User: What is the target?

Reply: It is a dirigent protein 22-like from the plant genus Ipomoea, or possibly one domain of it.

User: The target's sequence is MASYSFKLTVIFILATVTCSSSAAHDQLKETTISLYFQDYSGGPNATVMQVNRGGVSDDGALKFFEFGSLFVTDDPITEEFDSGSAEVARGQGLYVTSALDGKIAHVVISVVFTGGEYSGSTLQIQGASPQLEKVREVSVVGGTGIFRFARGYATFETVHFNFENHLAVIQFNATVQHY

The starting design, a 74-residue minibinder, is SRELNLELFDLLMLDWHYDYSRKYLQRLIDHQPPGSPDNLKNKREYDEAKAEAADTAKKIEEVKAKIAAEKAAQ

The predicted pose of the binder on its target:
């Protein structure tokens, strides 16, 4: 008898809690973001480092296509193509060459907004990046600040390369649903 | 030009890929019974990757020369 009464009370309380708190989250937004990662793969301004080195064949070069290579990155992200334009975020995280044939890098990258309208918020980017494709699609798996509960997709596309200073400018396009 | 630099980037990515893919295929070849179907298949793929790597290397030098010529004309 007490078991039935207790179970009914718990069910009723859970139902009332879920009904009473919905008003703040009834407007889903869709935000599109287009930004530029300034990626330096070498030189004194390098923004990429391979962390797992060693063995007889370590020549210091970044082994992007070798299965098991692990990288840390911290790229400035600018509003415009030009590397001298306003920095509004940092692309910080890691990626690993996770396909046996070397064609996939699994990325785990935070877009950390440091300026502009999203300053103090983050987007969390994760996915299998196909390294030989021009347009590489990954997921937006979450965010913080104004992007709390965010979900979506993003693409990376290399839109400029300077062999002399090791610069790749990578266009980042995200479509993000959040409240 | 921006187009030539992007072509160079794409060629460098291919060159890195063919360098690794040959190493990977050689490892498979070395651990397979000589003359088995998989061994022969991987040897053919290795030879194809070697040919593609040579072609890619030639294209890299041609594109670098074009970039250098553009700079000299400025």
């Amino acid at each position: 008898m007490a078991s039935y009464s207790f179970k009914l009370t718990v069910i009723f309380i859970l139902a009332t809690v879920t009904c009473s708190s919905s008003a703040a989250h009834d407007q889903l937004k869709e935000t599109t973001i287009s930004l530029y990662f300034q990626d330096y793969s070498g030189g004194p301004n390098a923004t990429v480092m391979q962390v797992n080195r060693g063995g007889v064949s370590d020549d210091g070069a970044l082994k992007f296509f070798e299965f098991g290579s692990l990288f840390v990155t911290d790229d400035p992200i600018t509003e415009e193509f030009d590397s001298g334009s306003a920095e509004v975020a940092r692309g910080q995280g890691l990626y690993v060459t996770s396909a046996l044939d070397g064609k996939i890098a699994h990325v785990v990258i935070s877009v950390v907004f440091t300026g502009g309208e999203y300053s103090g918020s983050t987007l969390q980017i994760q996915g299998a990046s196909p390294q030989l494709e021009k347009v590489r699609e990954v997921s937006v798996v979450g965010g913080t600040g104004i992007f709390r509960f965010a979900r979506g997709y993003a693409t990376f596309e290399t839109v400029h390369f300077n062999f002399e200073n090791h610069l790749a400018v990578i266009q980042f396009n995200a479509t993000v649903q959040h409240y | 030009s921006r187009e030539l630099n992007l072509e160079l980037f794409d060629l460098l990515m291919l060159d890195w890929h063919y360098d690794y893919s040959r190493k990977y295929l050689q490892r498979l070849i070395d651990h397979q019974p000589p003359g088995s179907p998989d061994n022969l298949k991987n040897k053919r793929e290795y030879d194809e990757a070697k040919a593609e790597a040579a072609d890619t290397a030639k294209k890299i030098e041609e594109v670098k020369a074009k970039i250098a010529a553009e700079k000299a004309a400025q």

Where do they meet?

Reply: The binder's first helix lies across the target's strand residues T158 to F161, nearby F163, and loops that include L62 to F67, F81, L100 to K103 and L132. Every structure and every effect on binding here is a computer prediction, not a measurement. Each variant makes one change to the template, meaning the best binder so far.

User: Does L14→M favour binding or disfavour it?

Reply: Neither, the prediction suggests. The binder's L14 rests against the target's L132, while methionine only grazes it. That small hydrophobic contact seems to contribute little, and the template stays as it is.

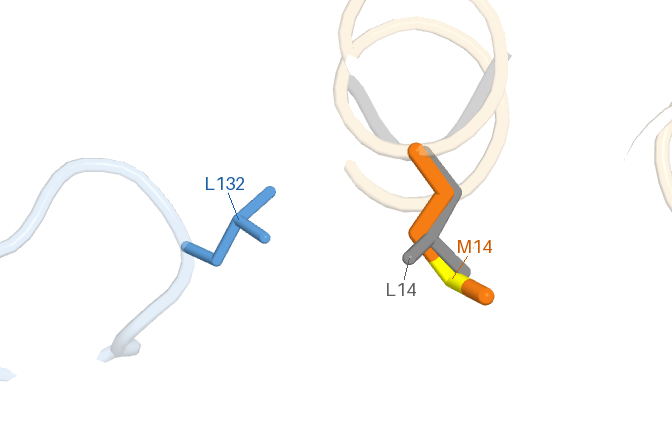
L14→M beside the target's L132, with the old side chain gray, the new one orange and target residues blue. Throughout, dashed lines are the polar contacts of just the one model drawn; only those that persist from model to model count as bonds in the text.

User: Is the Y20→R variant a gain or a loss for binding?

Reply: A large predicted loss. The binder's Y20 sits among the target's F65, E66, F67, D101 and G102 and hydrogen-bonds to the backbone of L100. With arginine, no reliable bound arrangement emerges. A flexible, charged chain is probably a poor substitute for a flat ring fitted between these loops.

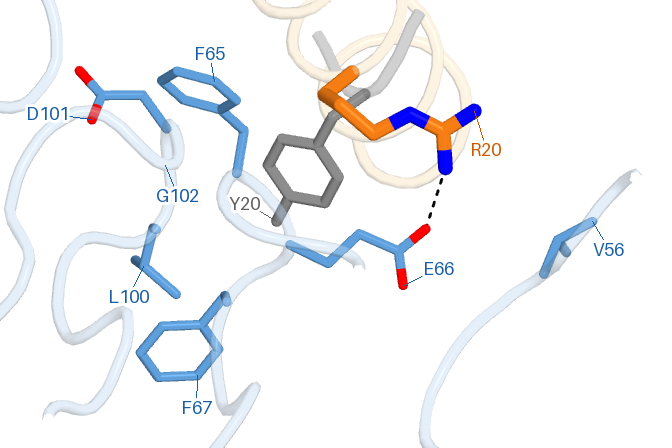
Y20→R with the target's F65 to F67 and L100 to G102.

User: What does L6→K do to affinity for the target?

Reply: It reduces the predicted affinity. The binder's L6 lies along the target's T158, V159 and H160. Lysine adds a hydrogen bond to the T158 backbone but loses H160, and contacts shift elsewhere too. The new bond apparently does not make up for leucine's hydrophobic fit against the strand.

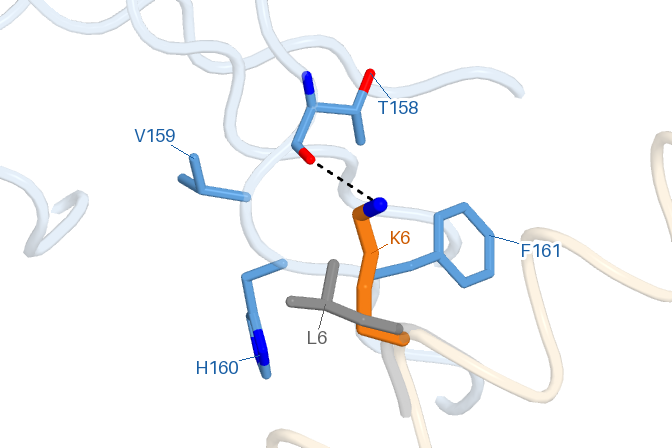
L6→K against the target's T158 to F161.

User: Does K23→M leave the target bound more firmly than the template does?

Reply: No, less firmly, as modelled. The binder's K23 only brushes the target's E66, whereas methionine settles against it. Despite the closer contact, losing a positive charge near that glutamate may be the cost, although no salt bridge appears there.

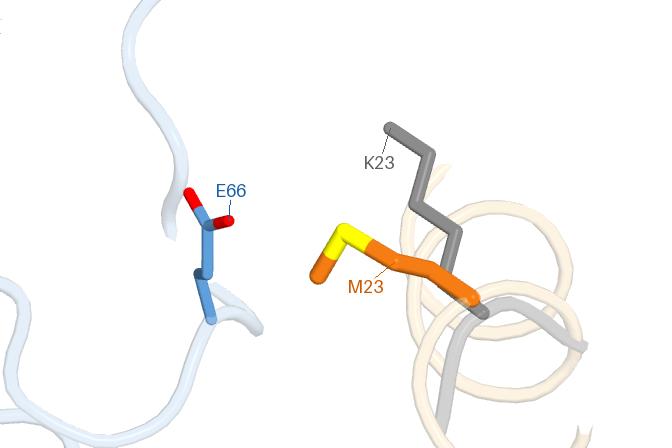
K23→M next to the target's E66.

User: Does D10→Q help binding or hinder it?

Reply: It is predicted to do neither. Aspartate and glutamine both lack a lasting target contact at this position in the first helix. Elsewhere, a salt bridge from the binder's K71 to the target's E164 disappears amid other small shifts, without a net penalty.

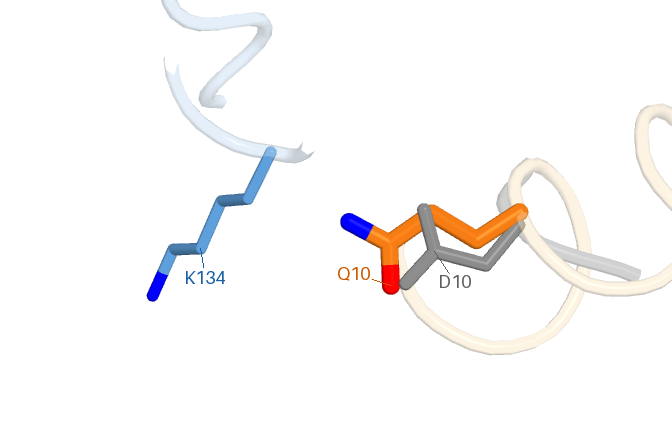
D10→Q near the target's K134.

User: Is T56→V a gain or a loss?

Reply: Seemingly a wash in the prediction. Position 56 is in the binder's second helix, away from the target, so replacing a hydroxyl with a methyl group leaves the interface alone.

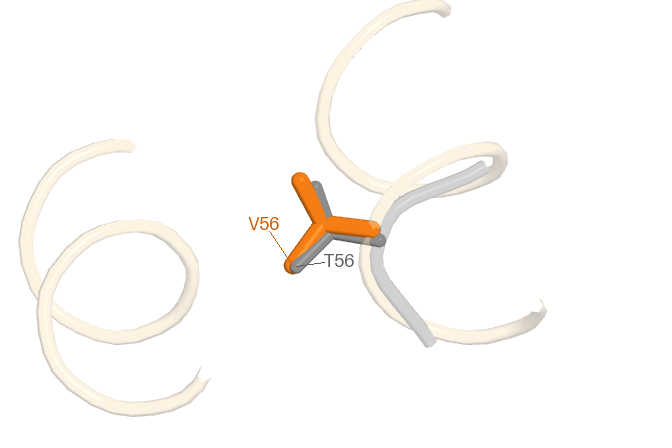
T56→V, with no target residue near enough to draw.

User: What does F9→Q do to affinity?

Reply: It sharply reduces the computed affinity. The binder's F9 presses against the target's T158 and F161, and the glutamine variant has no dependable placement on the target. This suggests that the large, nonpolar ring anchors this part of the helix in a way a polar amide cannot.

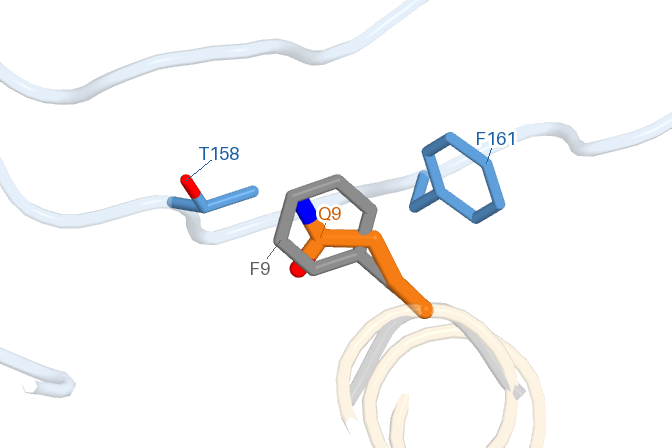
F9→Q with the target's T158 and F161.

User: Is the target held more firmly with L12→Y?

Reply: No, about as firmly, by prediction. The binder's L12 touches the target's F161 and F163, while tyrosine keeps only F163. The binder's N5 also reaches that residue, and the K71 salt bridge drops out. The larger ring is accommodated without evident benefit.

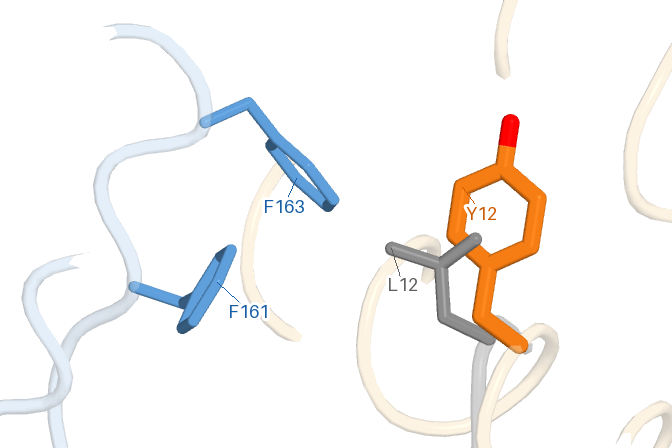
L12→Y beside the target's F161 and F163.

User: Does L12→M favour binding or disfavour it?

Reply: Neither, it seems from the model. Like tyrosine, methionine keeps the target's F163 and gives up F161, while the binder's R2 takes over from L6 in touching the target's H160. Position 12 appears to accept quite different shapes of largely hydrophobic side chain, so the template keeps its leucine.

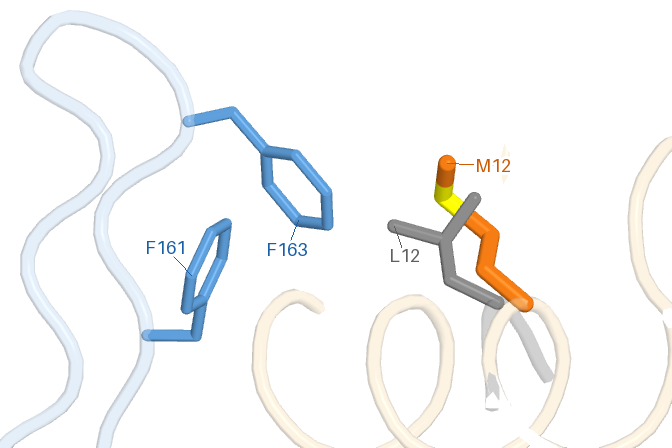
L12→M beside the target's F161 and F163.

User: Is the Y20→V variant a gain or a loss?

Reply: A predicted loss. Valine still meets the target's F65 and E66, but loses F67, D101, G102 and the hydrogen bond to the L100 backbone. It is probably too short to span both loops, and it has no hydroxyl to offer.

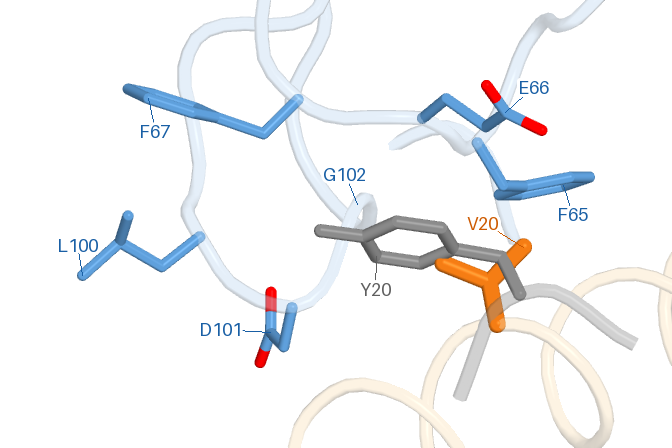
Y20→V with the target's F65 to F67 and L100 to G102.

User: What does F9→T do to affinity?

Reply: It greatly lowers the expected affinity. As with glutamine, the binder cannot be placed with any certainty once the ring against the target's T158 and F161 is gone. Both replacements are smaller and more polar, so the need could be for bulk, hydrophobicity or aromatic character.

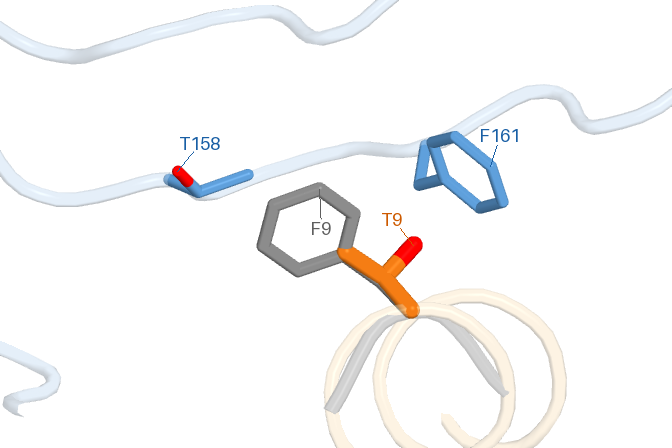
F9→T laid onto the template's pose, with the target's T158 and F161.

User: Does W16→Q leave the target bound more firmly than the template does?

Reply: Yes, more firmly in the prediction. The binder's W16 leans on the target's F64 and F65. Glutamine keeps both contacts and adds hydrogen bonds to the backbone of L62 and F64. Its amide can both donate and accept hydrogen bonds, which plausibly suits this loop's available backbone groups better than a bulky indole does. This variant becomes the template.

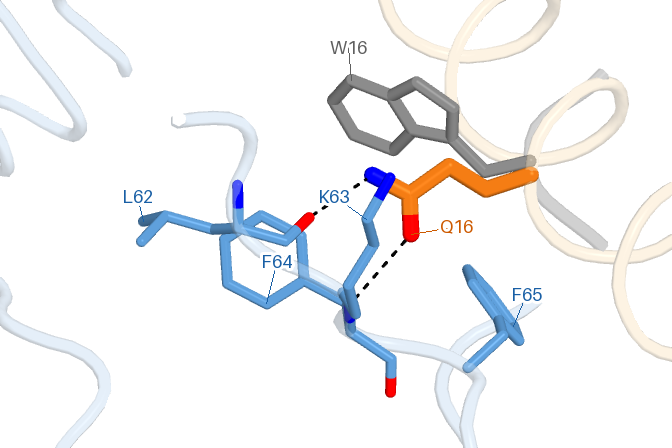
W16→Q against the target's L62 to F65.

User: Does N5→D help binding or hinder it?

Reply: Neither, as computed. The binder's N5 only skims the target's F161, and aspartate skims both H160 and F161. At this edge of the interface, the added negative charge seems to find no strong partner, and the change is not kept.

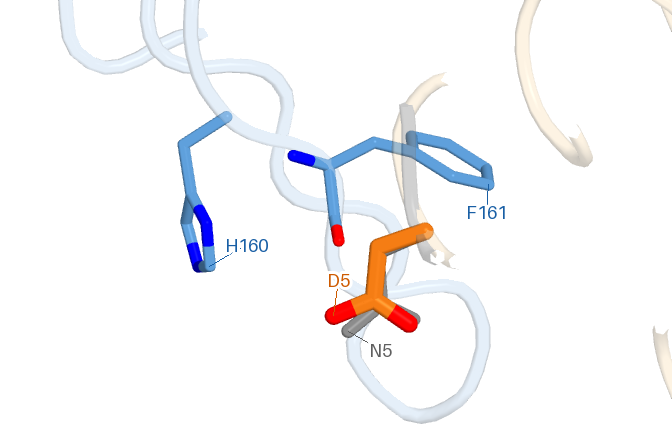
N5→D near the target's H160 and F161.

User: Is R22→M a gain or a loss?

Reply: Apparently a wash for predicted binding. Although position 22 is on the binder's first helix, neither arginine nor methionine makes a persistent contact with the target. Removing this charge has no clear effect, unlike removing that of neighbouring K23, which lies near the target's E66.

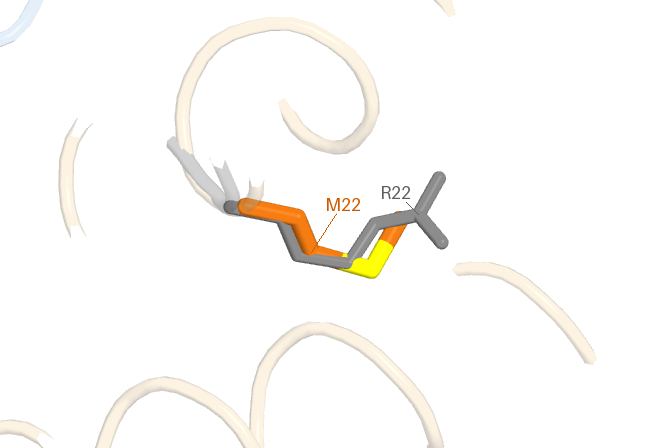
R22→M, with no target residue within drawing range.

User: What does H17→F do to affinity?

Reply: It raises the predicted affinity. The binder's histidine and its replacement both touch the target's F65, K103 and L132. The less polar ring probably fits better among a phenylalanine, a leucine and the hydrocarbon stem of a lysine. Contacts also shift along the helix, with the binder's M13 reaching the target's F64, and its L8 and L12 leaving F161. The template now carries Q16 and F17.

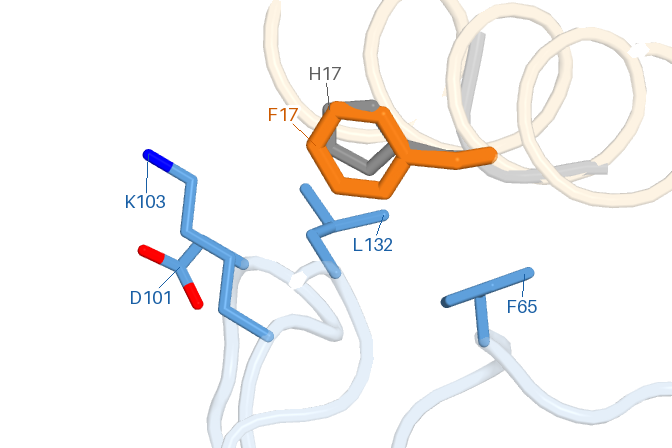
H17→F among the target's F65, D101, K103 and L132.

User: Is the target held more firmly with F17→M?

Reply: No, less firmly, according to the model. Methionine meets the same target residues, F65, K103 and L132, so the partners alone do not explain the drop. Taken with histidine, it suggests that this spot prefers a side chain that is both nonpolar and a rigid ring. The template keeps F17.

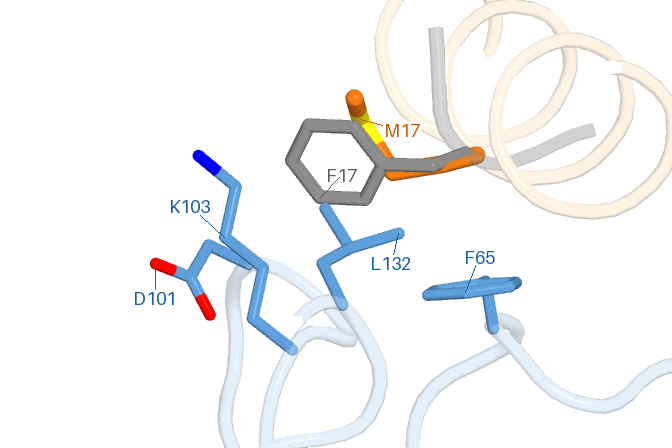
F17→M among the target's F65, D101, K103 and L132.

User: Does L6→Y favour binding or disfavour it?

Reply: It disfavours predicted binding. Tyrosine retains the target's T158 but loses V159 and H160. Like lysine, it covers less of the strand than leucine does, which suggests that a compact, branched hydrophobic side chain fits better here than a longer one.

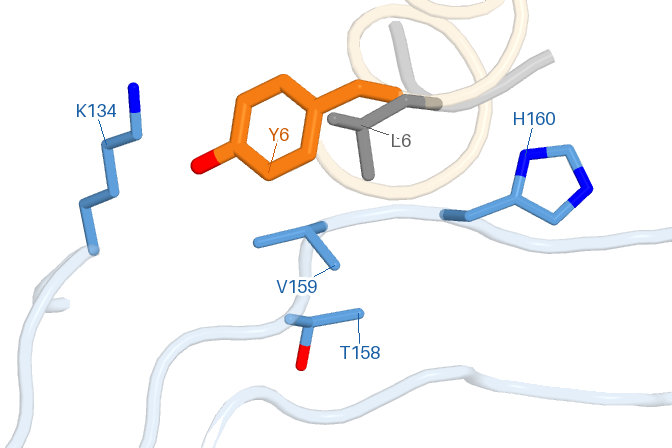
L6→Y with the target's K134 and T158 to H160.

User: Is the Y20→L variant a gain or a loss?

Reply: A large loss, as predicted. Leucine touches the target's K63, F65 and E66 but gives up D101, G102 and the hydrogen bond to the L100 backbone. As with valine, the link from this position to the second loop is missing, so hydrophobicity alone seems insufficient. Why leucine costs more than valine is unclear, and they are compared with different templates.

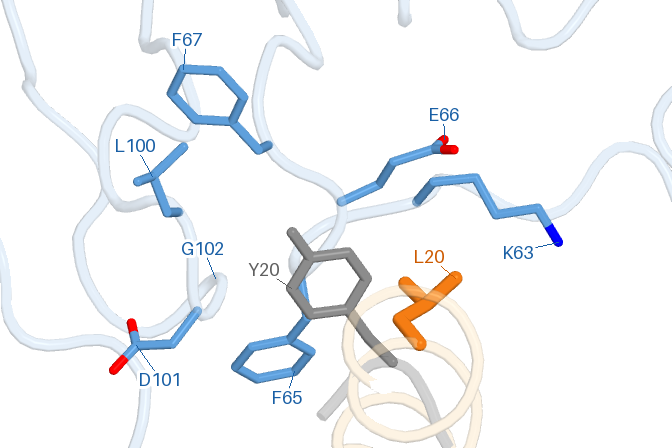
Y20→L with the target's K63, F65 to F67 and L100 to G102.

User: Which design comes out best overall?

Reply: The one carrying W16→Q + H17→F. It is predicted to bind far better than the starting design, and its modelled interface is a confident one.

Its sequence is SRELNLELFDLLMLDQFYDYSRKYLQRLIDHQPPGSPDNLKNKREYDEAKAEAADTAKKIEEVKAKIAAEKAAQ

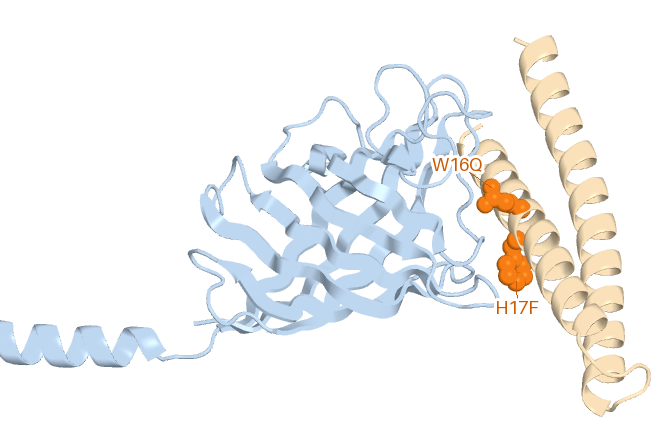
The whole final complex, with the target pale blue, the binder pale orange and the side chains that differ from the start as orange spheres.

User: What does this target want from a binder?

Reply: The predictions favour a helix with aromatic anchors at binder positions 9 and 20. Phenylalanine at 9 covers the target's T158 and F161. Tyrosine at 20 spans the loops around the target's F65 and G102, hydrogen-bonding to the L100 backbone, presumably through its hydroxyl.

Between those anchors, they favour glutamine at 16, which bonds to the backbone of the target's L62 and F64, and phenylalanine at 17, set among the target's F65, K103 and L132. Leucine is preferred at 6, along the target's strand, and lysine at 23, near the target's E66. The binder's R2, L8, M13 and Y24 also make contact, but no variant tests them. Positions 5, 10, 12, 14, 22 and 56 tolerate the changes tried without a predicted gain.

The predictions argue most strongly against smaller polar residues at 9, and against arginine or aliphatic residues at 20. They also disfavour lysine or tyrosine at 6, and methionine in place of F17 or K23. An added contact is no guarantee of better modelled binding: side chains appear to do best when they offer nonpolar surfaces a well-fitting shape and offer available backbone groups a hydrogen-bonding partner.